Target, a DNA-binding helix-turn-helix protein from Leptospira (possibly a single domain of it): MKSFRTHLKSKLKNEKFKEKFQEEKELINLSLELHDLREKKGLSQSELAKMAHVTQQQLSKIENGINCNLATFLKVCHALDLEVKVRSRKNIA

Starting nanobody, numbered sequentially along the chain: QVQLVESGGGPVEAGGSLRLSCAASGRTSSILLSAWFRQAPGKEREFLSVLLKGGRPFSIADSVKGRFTMSRDPAKITVYLQMNGLKPEDTAVYYCAALTPGRRFDWFYEEGYYDWGQGTQVTVSS

Predicted structure:
């Protein structure tokens, strides 16, 4: 029997697939964090979209992990009182 | 929770094609993943294909790669499995599954938090 987990472990041996997997994992994790924070604040998608000055369709794309305009992503983060920073991973060894 | 209903199964000759549908109802906006599985007689359930949230294709089992294609109707929240070049070994009950965010999401947990359809029988004759 080949479960999804077993299938995934096999596919992760391929470097191109591994890169795709890491990217999708990050997009989904970010989308889940934003969705959870919006719900914790008691906001509907419509309400947050209005606060962020984006369309509800744009917010829906973000919460689905779909590729979006960076400025749109930042507007949503700022409306949720989040700061976005980029930092290096620690140097190897 | 979501409720899932598969349809489109049936008998088909080897080399033929079928298109399975999975209609979702309930809290469909919270679906993180949609997947197809199958279970042949006397065997354990087998992963086939997965779409990520928003209908994005992600992965498909090697056993059906090039023959099966998974897709979603963005307007109707209906998931499809297009099956071409069917073989007798494809005979199975085919299940639609959906993962929702009411539980922790973990790429390494199979089947843990899926809602399942009742299945649709596909029988491929030689």
């Amino acid at each position: 029997m080949k479960s999804f987990r077993t299938h995934l472990k096999s596919k992760l041996k391929n470097e191109k697939f591994k890169e795709k997997f890491q990217e999708e994992k990050e997009l989904i994790n970010l989308s889940l964090e934003l969705h959870d924070l919006r719900e914790k604040k008691g906001l509907s998608q419509s309400e947050l979209a209005k606060m962020a000055h984006v369309t509800q369709q744009q917010l829906s794309k973000i919460e689905n992990g779909i590729n979006c305009n960076l400025a749109t992503f930042l507007k949503v983060c700022h409306a949720l009182d989040l700061e976005v920073k980029v930092r290096s991973r620690k140097n190897i060894a | 929770q979501v409720q899932l209903v598969e349809s489109g199964g049936g008998p088909v000759e080897a080399g033929g094609s079928l298109r399975l549908s999975c209609a979702a109802s309930g809290r469909t906006s919270s679906i993180l993943l949609s997947a197809w599985f199958r279970q042949a007689p006397g065997k354990e359930r087998e992963f086939l294909s997965v779409l990520l949230k928003g209908g994005r294709p992600f992965s498909i089992a090697d056993s059906v790669k090039g023959r099966f294609t998974m897709s979603r109707d963005p307007a109707k929240i209906t998931v499809y499995l297009q099956m071409n070049g069917l073989k007798p070994e494809d005979t199975a009950v085919y299940y639609c599954a959906a993962l929702t965010p009411g539980r922790r999401f973990d790429w390494f947990y199979e089947e843990g938090y899926y809602d399942w359809g009742q299945g649709t029988q596909v029988t491929v004759s030689s």

Every structure and every verdict on binding here comes from a computed prediction, not from a measurement.

## Round 1: G54H

G54H, in the binder's CDR2, scores about level with the starting design and is not kept. Gly54 only grazes the target's Asn64 and Ile66, whereas histidine rests against both and hydrogen bonds to the target's Glu24. Meanwhile the binder's Arg56 loses its hydrogen bond to the Asn64 backbone, so gain and loss may cancel.

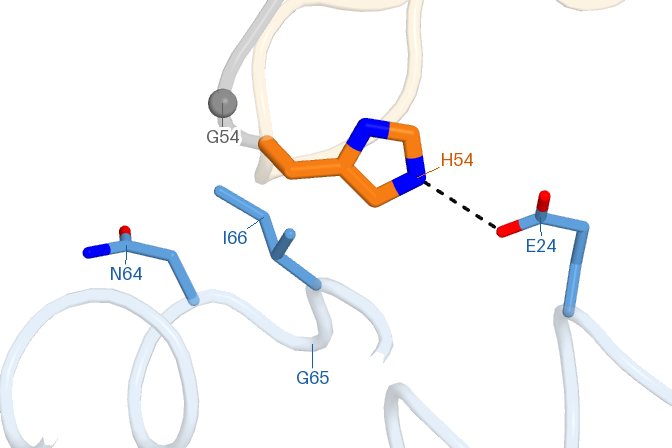
G54H beside the target's Glu24, Asn64, Gly65 and Ile66, with the old side chain gray, the new one orange and target residues blue. The close-ups each come from a single predicted structure, whose polar contacts are dashed; some don't hold up in repeat predictions, and the text doesn't count them.

## Round 2: L32D and F108Y

L32D in CDR1 and F108Y in CDR3 together score below the starting design, and no reliable complex is predicted. The binder's Leu32 had lain against the target's own Leu32, while Phe108 had no consistent partner. A carboxylate is a poor match for a leucine surface, but either mutation could be responsible.

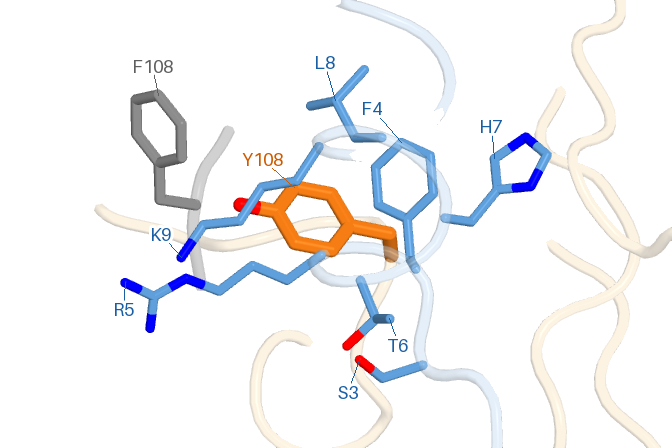
F108Y, overlaid on the earlier pose, near the target's Phe4, Arg5, His7 and Leu8.

## Round 3: L52R

With L52R in CDR2, the design scores below the starting one and has no dependable placement on the target. Leu52 sits against the target's Glu24 and Ile28. Arginine might pair with the glutamate, but the result suggests that this spot favors a compact nonpolar side chain over a long, charged one.

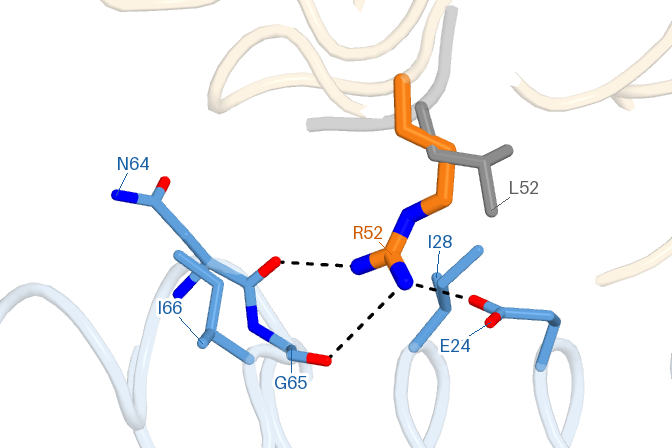
L52R with the target's Glu24, Ile28 and Asn64.

## Round 4: L32D and K53Y

Pairing L32D with K53Y in CDR2 also scores below the starting design. The binder's Leu32 had touched the target's Leu32, and Lys53 the target's Asn64, but the variant's pose is too uncertain to interpret. Aspartate is common to this round and round 2, which makes it a suspect without isolating it.

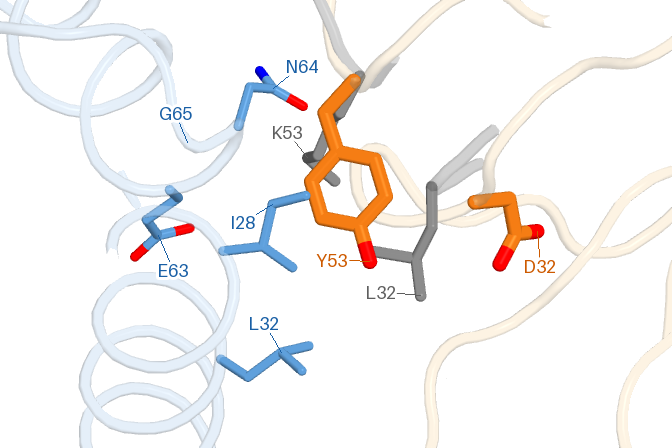
K53Y and L32D near the target's Ile28, Leu32, Glu63 and Asn64.

## Round 5: K53R

K53R scores above the starting design and becomes the best design so far. Lysine reached only the target's Asn64. Arginine keeps that contact, extends to Ile28 and Leu32, and hydrogen bonds to the Glu63 backbone. Its broad, flat guanidinium group probably helps by covering nonpolar surface while donating hydrogen bonds. Elsewhere, the binder's Glu110 gains a salt bridge to the target's Arg5.

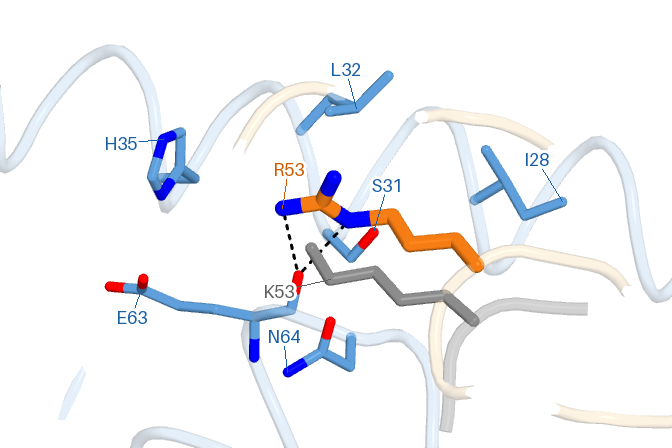
K53R among the target's Ile28, Leu32, Glu63 and Asn64.

## Round 6: Y114D

Y114D, in CDR3, scores below the best design so far. Tyr114 merely brushes the target's Phe4 and aspartate makes no lasting contact, so the effect is probably indirect. The binder's Leu33, Trp107 and Phe108 pick up nonpolar contacts, but Phe47 loses its backbone hydrogen bond to the target's Lys2, Tyr109 leaves Leu8, and the Glu110 salt bridge to Arg5 disappears.

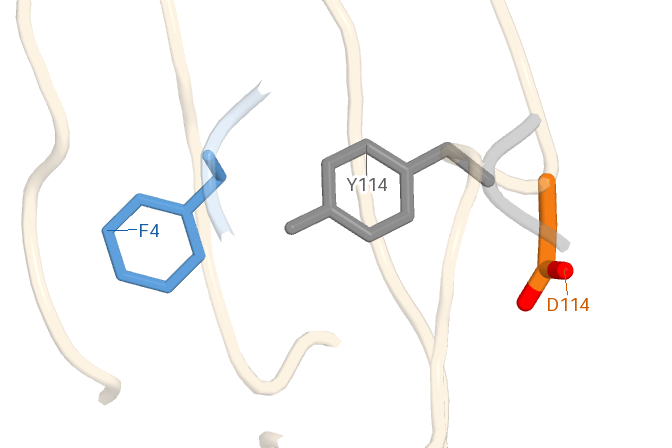
Y114D beside the target's Phe4.

## Round 7: G54P and S59I

Two CDR2 mutations, G54P and S59I, score far below the best design so far and leave no credible pose. Proline restricts the backbone where glycine, just touching the target's Asn64, allowed freedom. Isoleucine removes the hydroxyl through which Ser59 can hydrogen bond to the target's His7. Either could explain the drop.

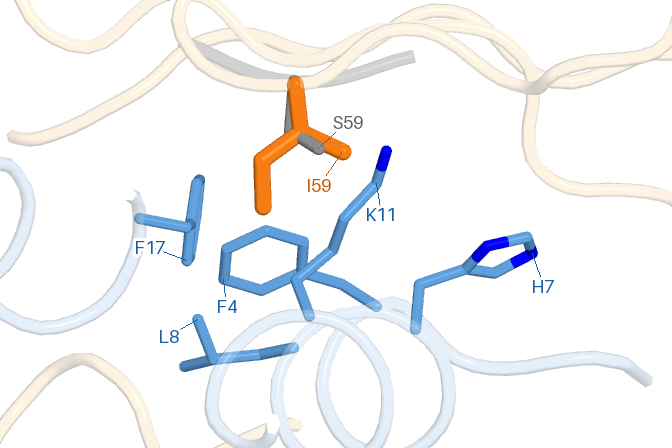
S59I near the target's Phe4, His7, Lys11 and Phe17.

## Round 8: L32M

L32M scores above the best design so far and is carried forward with Arg53. Methionine retains the contact with the target's Leu32 and adds Ile28, although the binder's Tyr109 loses a backbone hydrogen bond to the target's Arg5. An unbranched, flexible side chain may fit this nonpolar helix face more comfortably than leucine does.

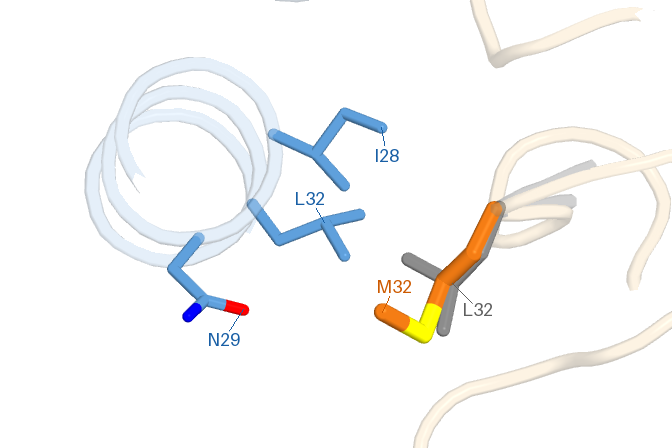
L32M against the target's Ile28, Asn29 and Leu32.

## Round 9: Y109R

Y109R in CDR3 scores roughly even with the best design so far and is set aside. Tyrosine lay against the target's Phe4, Arg5 and Leu8, while arginine only skims Arg5. Binder neighbors appear to compensate: Phe108 trades the target's Lys25 for Leu8 and a backbone hydrogen bond to Arg5, and Trp107 reaches Ile28. Arg53, however, loses a hydrogen bond it had been making to the target's Ser31.

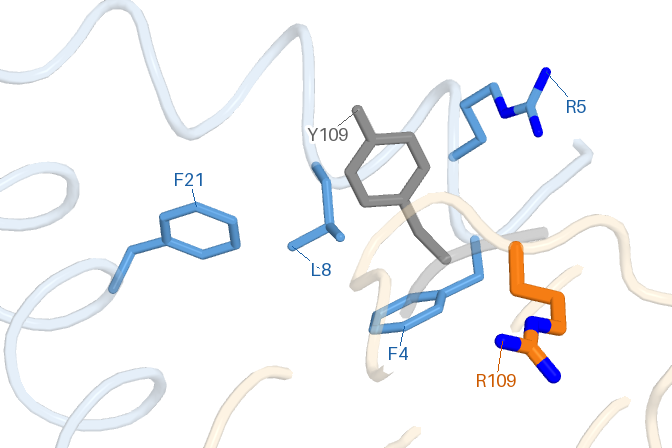
Y109R with the target's Phe4, Arg5, Leu8 and Phe21.

## Round 10: R56F and Y114K

R56F in CDR2, combined with Y114K, scores far below the best design so far, with no trustworthy pose. Arg56 had formed a salt bridge with the target's Glu24 and hydrogen bonds to the backbone of Asn64 and Gly65, none of which a phenyl ring can supply. Tyr114 was only marginally in contact with the target's Phe4, but it mattered in round 6, so both mutations may contribute.

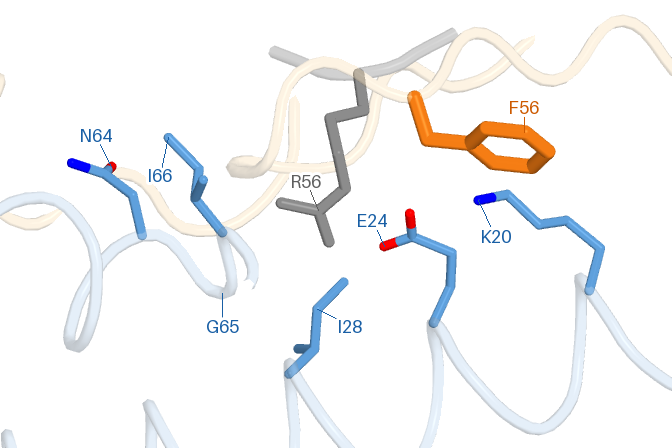
R56F near the target's Glu24, Asn64 and Gly65.

## Round 11: G54Q

G54Q scores below the best design so far. Glutamine settles against the target's Ile66, which glycine scarcely reached, but the binder's Arg56 loses its hydrogen bond to the Asn64 backbone. Histidine caused the same loss while adding a bond to the target's Glu24, and glutamine's lack of that compensation may explain the difference.

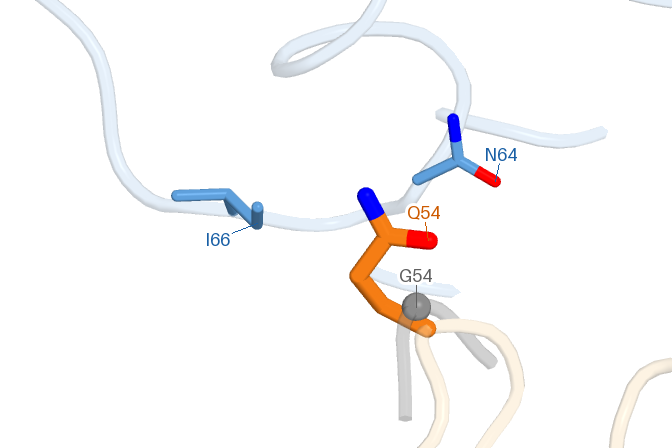
G54Q beside the target's Asn64 and Ile66.

## Round 12: R53K and Y109F

Together, R53K and Y109F score below the best design so far. Lysine still touches the target's Leu32 and Asn64 but gives up Ile28 and the hydrogen bonds to Ser31 and Glu63. Phenylalanine keeps tyrosine's contacts with the target's Arg5 and Leu8 and exchanges Phe4 for Phe21. Round 5 makes lysine the likelier cause, though the effects are not separated here.

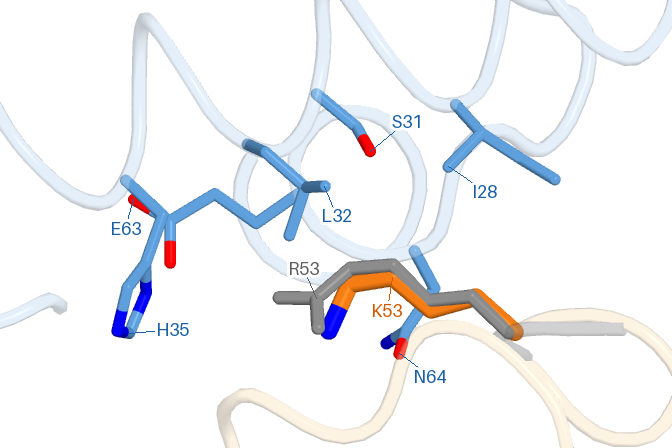
R53K among the target's Ile28, Ser31, Leu32, Glu63 and Asn64.

## Round 13: Y109W and Y114D

The combination of Y109W and Y114D scores below the best design so far. Tryptophan lies against the target's Lys9 instead of Phe4, Arg5 and Leu8, and Asp114 again has no steady partner. The binder's Trp107 gains Ile28 and a hydrogen bond to Asn29, but Phe37 leaves Phe4 and Arg53 lets go of Ile28 and Ser31. Y114D was unfavorable alone, so tryptophan's own effect is unclear.

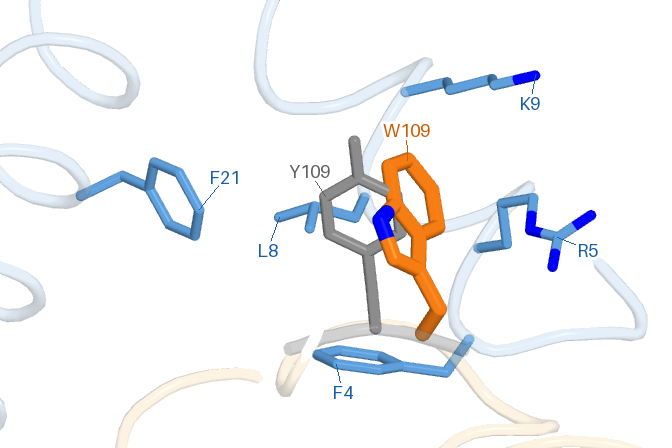
Y109W near the target's Phe4, Arg5, Leu8 and Lys9.

## Round 14: R53K and R56L

R53K with R56L scores far below the best design so far, and the binder cannot be placed with confidence. This removes both CDR2 arginines, which had tied the loop to the target's Glu24, Ser31 and the backbone from Glu63 to Gly65. Lysine at least preserves a charge, whereas leucine's side chain offers no polar interaction.

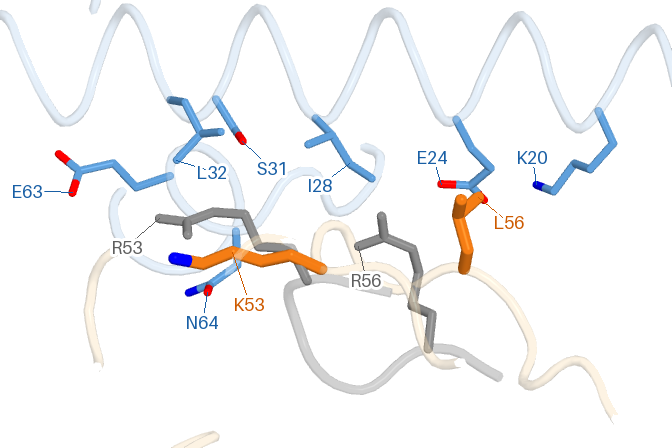
R53K and R56L, overlaid on the earlier pose, near the target's Glu24, Ser31, Glu63 and Asn64.

## Round 15: R53K

On its own, R53K scores below the best design so far. As in round 12, lysine holds the target's Leu32 and Asn64 but misses Ile28, Ser31 and the Glu63 backbone. The binder's Phe108 also shifts from Lys25 to Leu8. Since charge is unchanged, arginine's reach and hydrogen bonding are the likely advantage.

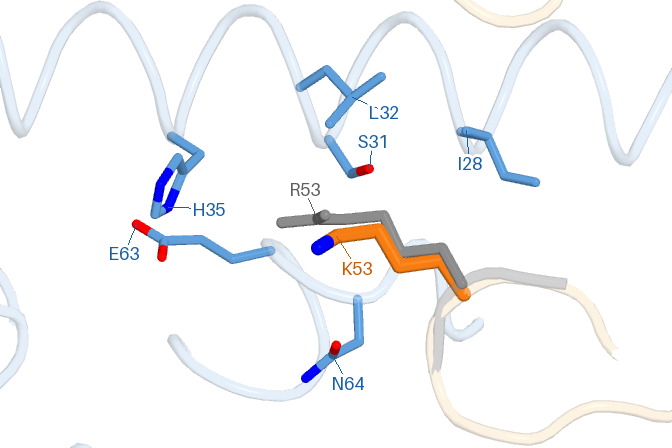
R53K with the target's Ile28, Ser31, Leu32 and Glu63.

## Round 16: R56L

R56L alone scores far below the best design so far and yields no reliable pose, enough to account for round 14. Leucine cannot pair with the target's Glu24 or bond to the Asn64 and Gly65 backbone. Arg56 thus appears to be an anchor, linking a target helix to the start of a nearby loop.

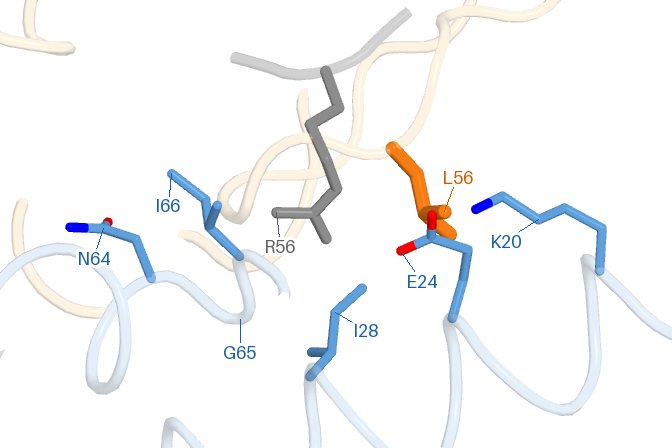
R56L, overlaid on the earlier pose, near the target's Glu24, Asn64 and Gly65.

## Round 17: M32A and Y109R

M32A with Y109R scores far above the best design so far, and both are kept. Surprisingly, both positions lose contact: alanine only grazes the target's Ile28 and Leu32, and Arg109 has no stable partner in place of Phe4, Arg5 and Leu8. Elsewhere, the binder's Leu33 gains Phe4, Phe58 gains Lys20 and Phe105 gains Lys25, while Arg53 leaves Ile28 and Phe108 leaves Lys25.

The loops may have room to settle differently, but the contacts do not clearly explain so large a gain. Y109R alone made little difference and M32A is never tested alone, so the credit belongs to the pair.

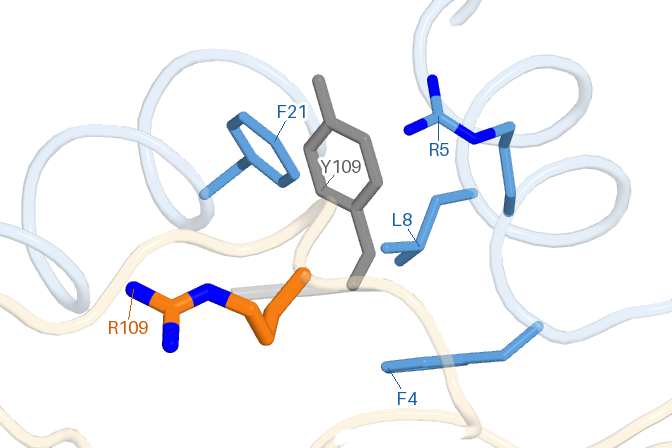
Y109R beside the target's Phe4, Arg5, Leu8 and Phe21.

## Round 18: G54L

G54L scores far below the best design so far. Glycine lightly touched the target's Asn64 and Ile66, while leucine presses against Asn64, and the binder's Phe47 gains a contact with the target's Ser3. These small changes do not account for the drop. Leucine may suit the loop's backbone or its polar neighbor poorly.

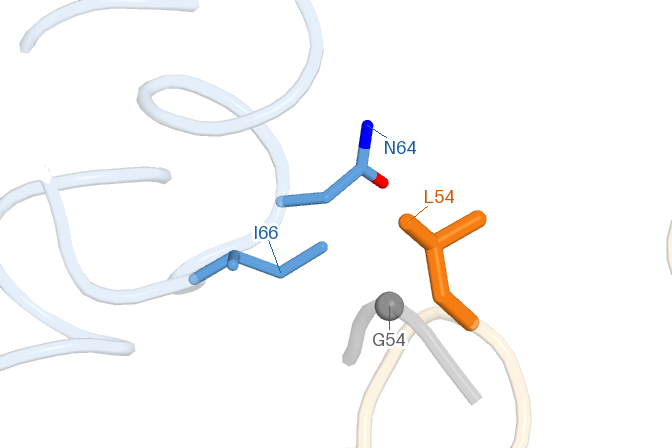
G54L next to the target's Asn64 and Ile66.

## What the predictions favor

The best design overall comes from round 17. It carries L32A, K53R and Y109R, scores far above the start and has a confidently predicted interface.

Final sequence: QVQLVESGGGPVEAGGSLRLSCAASGRTSSIALSAWFRQAPGKEREFLSVLLRGGRPFSIADSVKGRFTMSRDPAKITVYLQMNGLKPEDTAVYYCAALTPGRRFDWFREEGYYDWGQGTQVTVSS

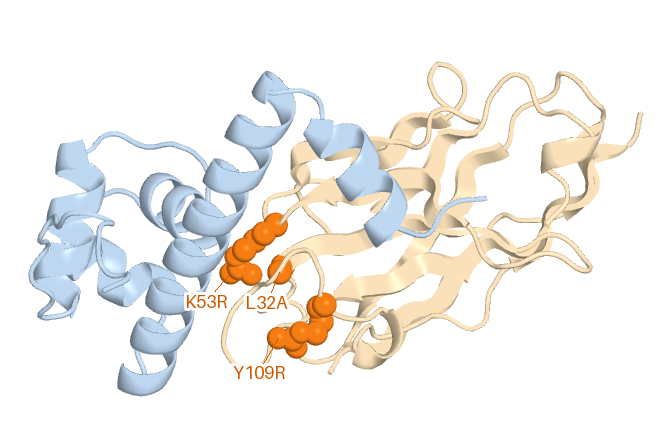
The final complex, with the target pale blue, the binder pale orange and side chains that differ from the start as orange spheres.

The predictions favor a CDR2 built around two arginines. Arg56 pairs with the target's Glu24 and bonds to the Asn64 and Gly65 backbone, while Arg53 reaches Ser31, Leu32 and the Glu63 backbone. Nearby, the binder's Leu52 covers Glu24 and Ile28, and no substitute tried improves on Gly54.

The target's nonpolar helix faces are met by hydrophobic and aromatic side chains. The binder's Leu33, Phe37, Phe47, Val50 and Trp107 surround Phe4, while Phe58, Trp107 and Phe108 meet Phe21, and Phe105 lies on Lys25 and Ile28. Hydrogen bonds from Phe47 to the target's Lys2 and from Ser59 to His7 add polar support. None of these binder residues is mutated alone, so their importance is inferred from the model.

At binder position 32, the predictions favor an uncharged, unbranched side chain: methionine, or alanine when paired with Arg109. They disfavor arginine at 52, lysine at 53, glutamine or leucine at 54, leucine at 56 and aspartate at 114. Aspartate at 32, proline at 54, phenylalanine at 56 and isoleucine at 59 also warrant caution, though each appears only alongside another mutation.